User: The target is 5-carboxymethyl-2-hydroxymuconate Delta-isomerase from Cohaesibacter, possibly a single domain of it, and the binder is a nanobody.

Target sequence: MPHMIITYAREIEDKTDIKALVKSVWDTAEKSGLFTPAAIKSRALPVDAFVTGGTYKPFVHIDAKMFAGRTVEQKQTLIAALRETVSAAVGSGVSVSVEAIDMDKACYTKN

Starting nanobody: DVQLQASGGGSVQAGGSLRLSCVASQNVDSFNYMGWYRQVPGSQRERVALIFTVTINYAGSVEGRFTISRDNAKNSIYLQMNNLKPEDSAVYYCRAFDFEAYWGQGTQVTVSS

Co-folded model of the target and the binder:
């Protein structure tokens, strides 16, 4: 059920292997122990048009969507690890942000 | 408690080679990433080479000259540094990250003109 949704400025593809980044985010979610590994989905969506800080500094943002019920501490630990792992991968010239987002289990389904 | 022990630093002439080693107290595949940072006095530590599960990232200034590798049987990572330049002179630190950051003690690399 958890979805790790990476939105990234297209230009980071020049120096970053996006498939490897997606895998690293999946691995971090798995190592957190918060989720059943088979249920974890990780993906990346490129963005061609953006404005950041008035200078178009490239960015990566992760929406870490999960069912409600985890503690704030658990979420903070996960999102800090995601931010650190992605920052290490993309380098200091890229703005990295992560948000934990609770989903309502009653409004979710899959096969 | 994770312990990292780095070694292999030394002095060489420009164009020379060195190989750094870092031995971890646990399996190197258990970390989100491991690798090497370096620091010149008065500056922050900078990324040199990191190894993730399926990829390796290098700083642009060392790409093509340095190679990071791992040996899971020995709980070790290595940094092969070829064609060394005076600009590579620094204290090199091994780092591992698994929800917490772990640092080894530094090993000095000095490259003479």
């Amino acid at each position: 059920m958890p979805h790790m949704i990476i939105t990234y400025a297209r230009e980071i593809e020049d120096k970053t292997d996006i498939k490897a980044l997606v895998k690293s985010v999946w691995d971090t979610a798995e190592k957190s122990g918060l989720f059943t590994p088979a249920a974890i989905k990780s993906r990346a969506l490129p963005v061609d048009a953006f404005v950041t800080g008035g200078t178009y500094k490239p960015f990566v943002h992760i929406d870490a969507k999960m069912f409600a019920g985890r503690t704030v501490e658990q979420k903070q630990t996960l999102i800090a690890a995601l931010r650190e792992t992605v920052s290490a991968a993309v380098g200091s010239g890229v703005s990295v942000s992560v948000e934990a987002i609770d989903m309502d289990k009653a409004c979710y389904t899959k096969n | 408690d994770v312990q990292l022990q780095a070694s292999g630093g030394g002095s060489v002439q420009a164009g020379g080679s060195l190989r750094l080693s870092c031995v971890a107290s646990q399996n190197v595949d258990s970390f989100n990433y491991m690798g090497w940072y370096r620091q010149v006095p008065g500056s922050q530590r900078e990324r040199v080479a990191l190894i993730f599960t399926v990829t390796i990232n290098y700083a642009g200034s060392v790409e093509g000259r340095f190679t990071i590798s791992r040996d899971n049987a020995k709980n070790s990572i290595y940094l092969q540094m070829n064609n060394l330049k005076p600009e590579d002179s620094a204290v090199y630190y091994c780092r591992a990250f698994d929800f917490e950051a772990y640092w080894g003690q530094g090993t000095q690399v000095t490259v003479s003109s």

Where is the site?

Expert: It is a mostly helical surface. One stretch of the target supplies A20, K23, S24, D27, T28, K31 and S32, and another supplies T77, A81, E84, T85 and A88 through G91. Both chains are numbered sequentially, without an antibody scheme. All structures and outcomes here are computed, so each ranking reflects a predicted interface and no laboratory measurement.

User: Step 1 puts S30K and Y33M into the nanobody's CDR1. How does it compare with the parent, the best design so far?

Expert: It ranks lower. In the parent, S30 makes a backbone hydrogen bond to target K31, while Y33 hydrogen-bonds to target E84 and rests against E84 and A88. The variant has no reliable placement. Losing the ring or adding positive charge near K31 could be responsible.

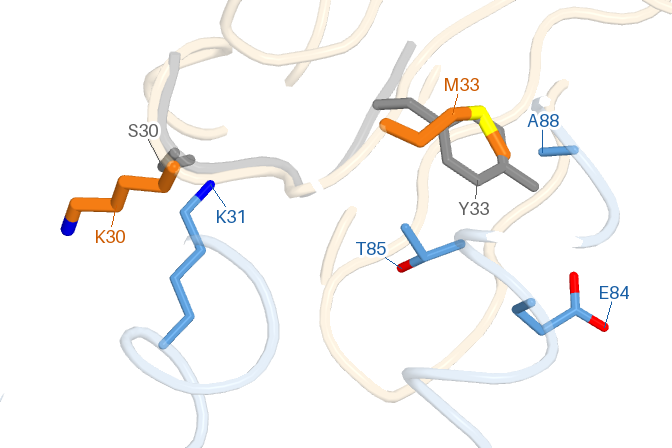
S30K and Y33M near target K31, E84, T85 and A88, with old side chains gray, new ones orange and target residues blue. Dashes in these pictures mark polar contacts in a single prediction; the text goes by what most predictions agree on, which may be fewer bonds.

User: What about Y33F with D98F in step 2?

Expert: This pair ranks higher and becomes the parent. F33 gives up the hydrogen bond to target E84 but lies against E84, T85 and A88, so the hydroxyl appears dispensable. In CDR3, F98 only grazes target K31, as D98 did. Binder D29 and T53 gain hydrogen bonds to K31, while binder S30 and N32 lose theirs and V54 leaves target A20. Neither mutation can be credited alone.

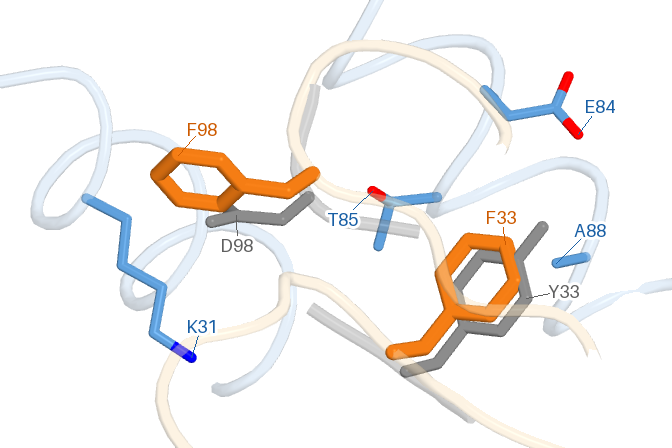
Y33F and D98F beside target K31, E84, T85 and A88.

User: Step 3 is T53S, in CDR2. What happens?

Expert: The design ranks higher, and S53 is carried forward. Serine keeps the hydrogen bond to target D27 and drops the one to K31. Binder V54 regains target A20, and binder F98 now settles against K31. Removing threonine's methyl group may let the loops seat more closely.

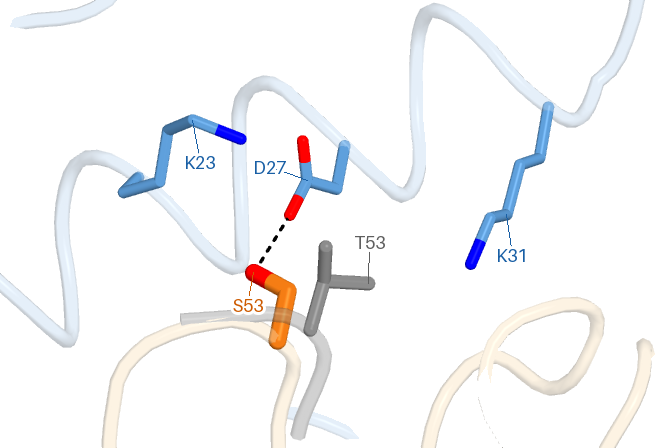
T53S with target K23, D27 and K31.

User: And N57S, also in CDR2, in step 4?

Expert: It ranks far lower. N57 both hydrogen-bonds to the backbone of target A89 and packs against that residue, whereas the shorter serine keeps only the bond. Binder V54 also loses target K23, and binder F99 loses target T28. Asparagine's reach seems to help position the wider interface.

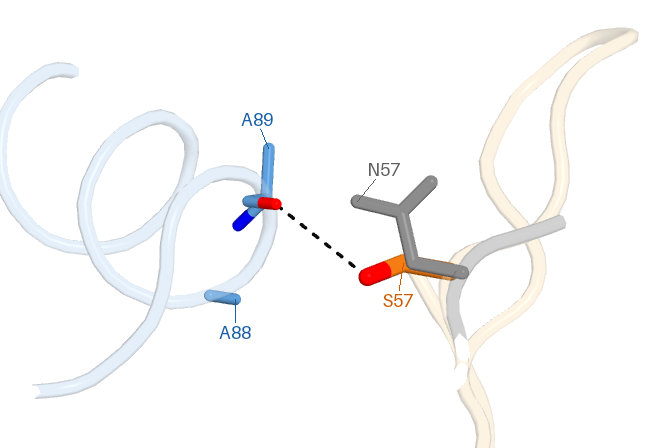
N57S next to target A88 and A89.

User: Step 5 combines F52Y and E100I. How does that fare?

Expert: The combination ranks far lower. The parent's F52, in CDR2, covers target T85, A88 and A89, while its E100, in CDR3, has no consistent partner. The variant cannot be placed with confidence, so its contacts do not reveal which mutation matters.

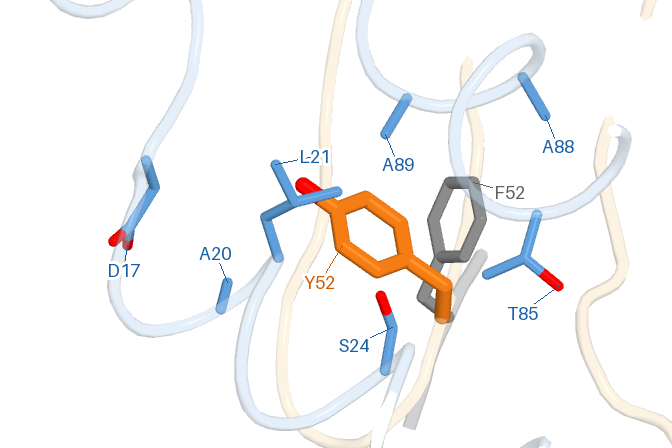
F52Y among target D17, A20, L21, S24, T85, A88 and A89.

User: What does F52Y do alone, in step 6?

Expert: Alone, it also ranks far lower. The tyrosine keeps target A89 but trades T85 and A88 for S24, and binder V54 loses target K23. The only addition is a hydroxyl, which is probably hard to accommodate on a patch rich in methyl groups. This could account for the previous step too.

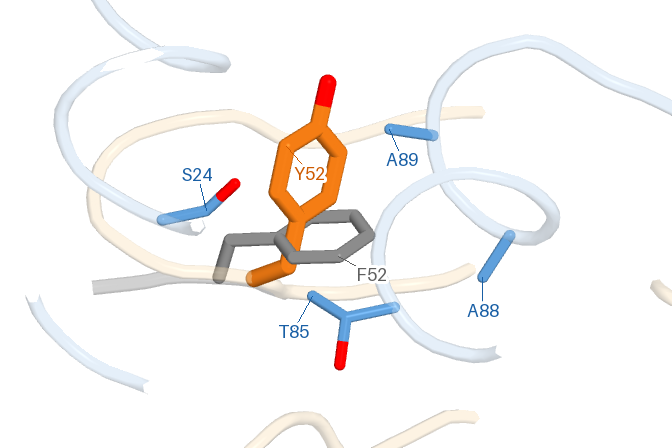
F52Y with target S24, T85, A88 and A89.

User: And F52D in step 7?

Expert: Aspartate ranks far lower, and no dependable pose emerges. A short, charged side chain replaces the ring that covered target T85, A88 and A89. It would likely fill less space and be costly to shield from water.

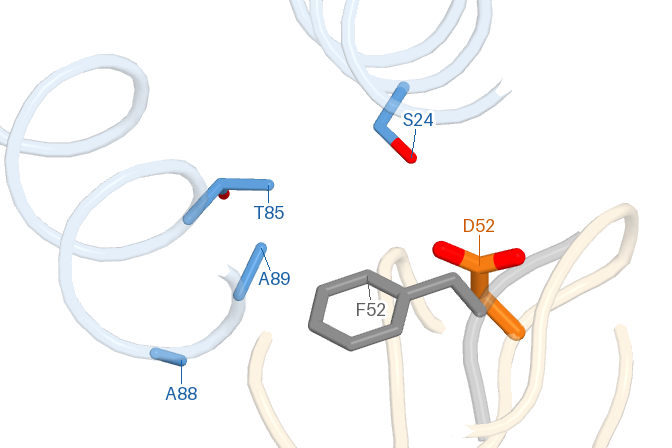
F52D laid onto the parent's pose, by target S24, T85, A88 and A89.

User: Step 8 pairs M34I with F52Y. What is the result?

Expert: It ranks far lower, with the binder's position unresolved. M34, in CDR1, makes no lasting target contact in the parent. Since F52Y alone disturbs packing on target T85 and A88 and gives a large drop, this step says little about M34I.

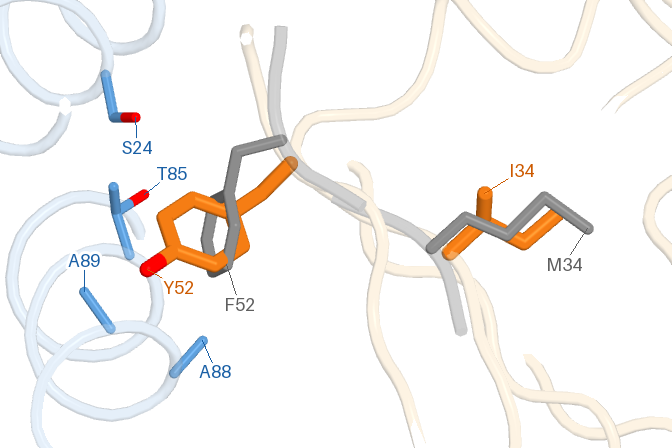
F52Y and M34I, with target S24, T85, A88 and A89.

User: How about S30A and F97I in step 9?

Expert: Together they rank far lower. The parent's S30 only brushes target K31, but its F97, in CDR3, lies against target A81 and E84. The variant has no trustworthy pose. A branched isoleucine may be a poor substitute for the flat ring, although S30A could contribute.

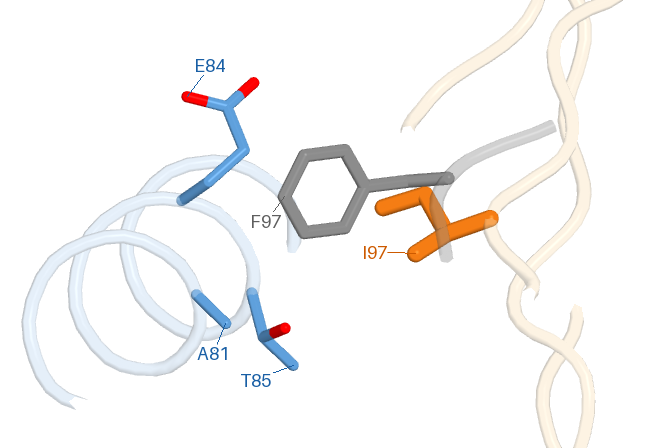
F97I superimposed on the parent's pose, near target A81, E84 and T85.

User: Step 10 brings F33I and V54T. Where does it land?

Expert: Far lower than the parent. Before the change, binder F33 contacts target E84, T85 and A88, and binder V54 contacts target A20 and K23. Afterward, the placement is uncertain. One mutation removes a ring and the other swaps a methyl for a hydroxyl, so either might spoil nonpolar packing.

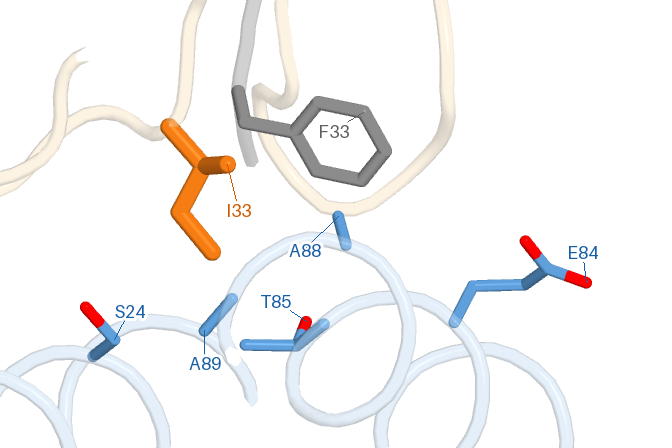
F33I with target S24, E84, T85, A88 and A89.

User: What about M34I with T55S in step 11?

Expert: This design ranks higher, and both mutations enter the parent. I34, like methionine, has no steady contact with the target. In CDR2, T55 packed against target A20, which S55 merely skims, and binder F31 loses a backbone hydrogen bond to target K31. These contacts do not explain the gain, and the two mutations' shares are unknown.

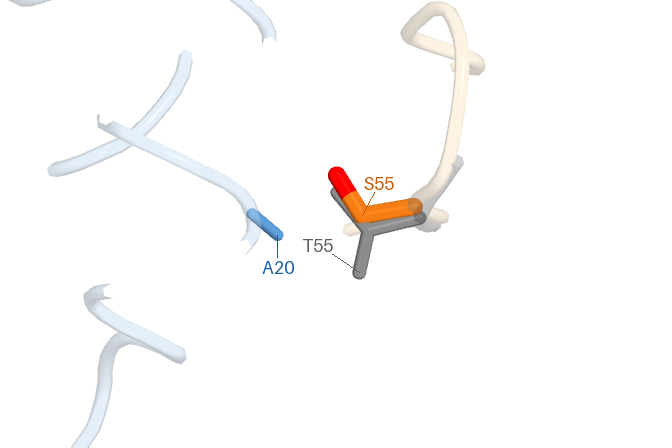
T55S beside target A20.

User: Step 12 is N32D with F98R. How does it rank?

Expert: Far lower, and without a convincing pose. The parent's N32, in CDR1, lightly touches target T28, K31 and T85, and its F98 leans on K31. Arginine may be repelled by that lysine, and aspartate may be unfavorable in a partly buried spot, but neither is tried alone.

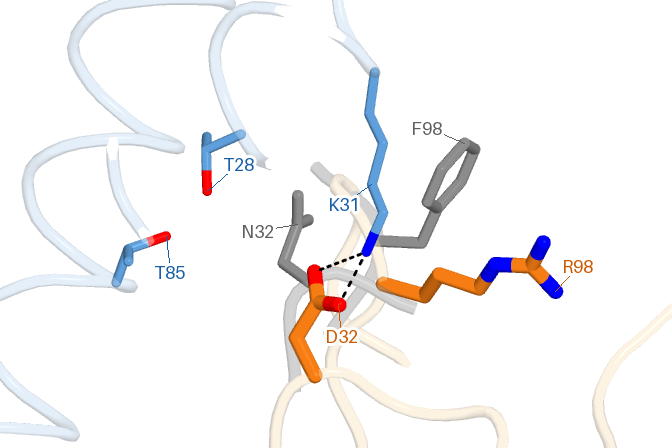
N32D and F98R near target T28, K31 and T85.

User: And S53T with V54T in step 13?

Expert: That ranks lower. In the current parent, S53 only brushes target K23, S24 and D27, whereas T53 hydrogen-bonds to D27. Binder T54 keeps valine's contact with target K23 but loses A20. An added hydrogen bond thus need not improve a design. The result fits step 3's preference for serine, though the more polar residue at 54 may also cost something.

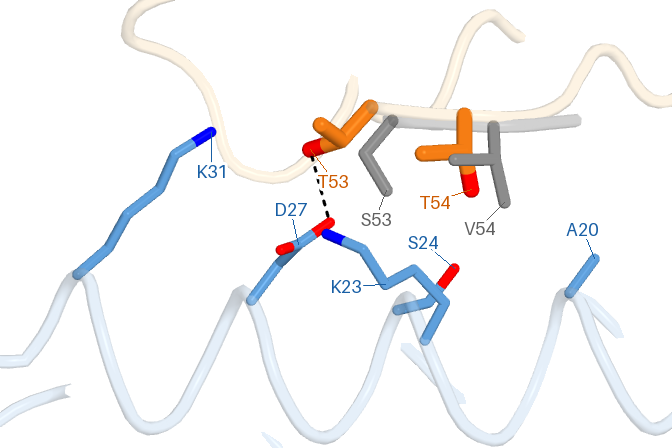
S53T and V54T with target A20, K23, S24, D27 and K31.

User: Step 14 changes CDR3 with R95L and F97L. What follows?

Expert: The variant ranks far lower. The parent's R95 forms a salt bridge with target E84, and its F97 packs against A81 and E84. Leucines supply neither the charge nor the ring, and no reliable arrangement is predicted. Either loss could explain the drop.

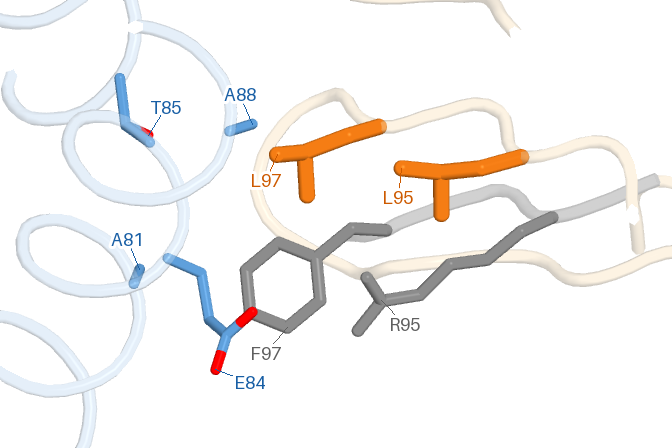
R95L and F97L by target A81, E84, T85 and A88.

User: What does N32Q do in step 15?

Expert: It ranks lower. The longer glutamine packs against target T28, which asparagine only grazed. However, binder F33, F98 and F99 lose their packing on target E84, K31 and T77, respectively. The extra length may gain a local contact by nudging the rings out of place.

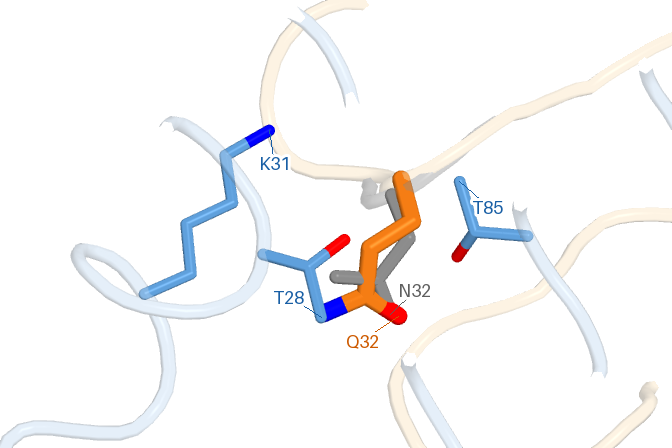
N32Q with target T28, K31 and T85.

User: And L50G with F97V in step 16?

Expert: These rank far lower, and the pose shifts. In CDR2, L50 rested on target A88, while glycine has no stable contact. Binder V97 touches target E84 and A88 instead of A81 and E84. Binder N32 picks up target S24, and binder F52 picks up A20 and L21. Meanwhile, binder F33 loses E84 and T85, and binder D29 loses its bond to K31. Shrinking both side chains plausibly lets the nanobody slide.

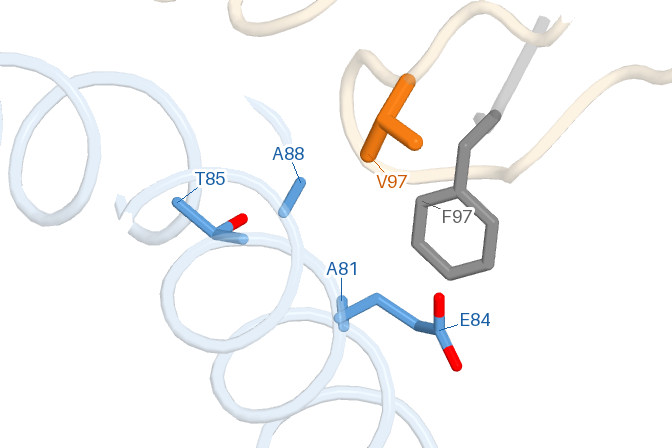
F97V near target A81, E84, T85 and A88.

User: Which design is best overall?

Expert: The one from step 11, carrying Y33F, M34I, T53S, T55S and D98F. It ranks far higher than the start, and its predicted interface is moderately confident.

Final nanobody: DVQLQASGGGSVQAGGSLRLSCVASQNVDSFNFIGWYRQVPGSQRERVALIFSVSINYAGSVEGRFTISRDNAKNSIYLQMNNLKPEDSAVYYCRAFFFEAYWGQGTQVTVSS

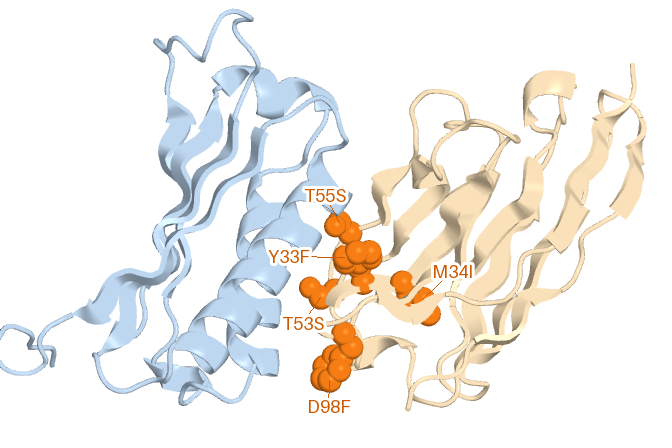
The whole final complex, with the target pale blue, the binder pale orange and side chains that differ from the start as orange spheres.

User: What does this target want from a binder?

Expert: The predictions favor broad nonpolar side chains over the target's small helical residues. Binder F33, L50 and F52 gather around target A88, F97 covers A81 and E84, and F99 spans both helical stretches. Binder F98 meets target K31, and V54 meets A20 and K23. The case for phenylalanine is clearest at 52, since the other positions change only in pairs or, for F99, not at all.

Around that core, the favored design has binder R95 paired with target E84, binder R47 and N57 bonded to the target backbone around A89, and a backbone hydrogen bond between binder D29 and target K31. Single mutations favor asparagine at binder positions 32 and 57 and serine at 53, while I34 and S55 are supported only together.

The predictions argue against tyrosine or aspartate at 52, serine at 57 and glutamine at 32. Less directly, they discourage replacing the rings at 33, 97 and 98, or giving up L50, V54 or R95.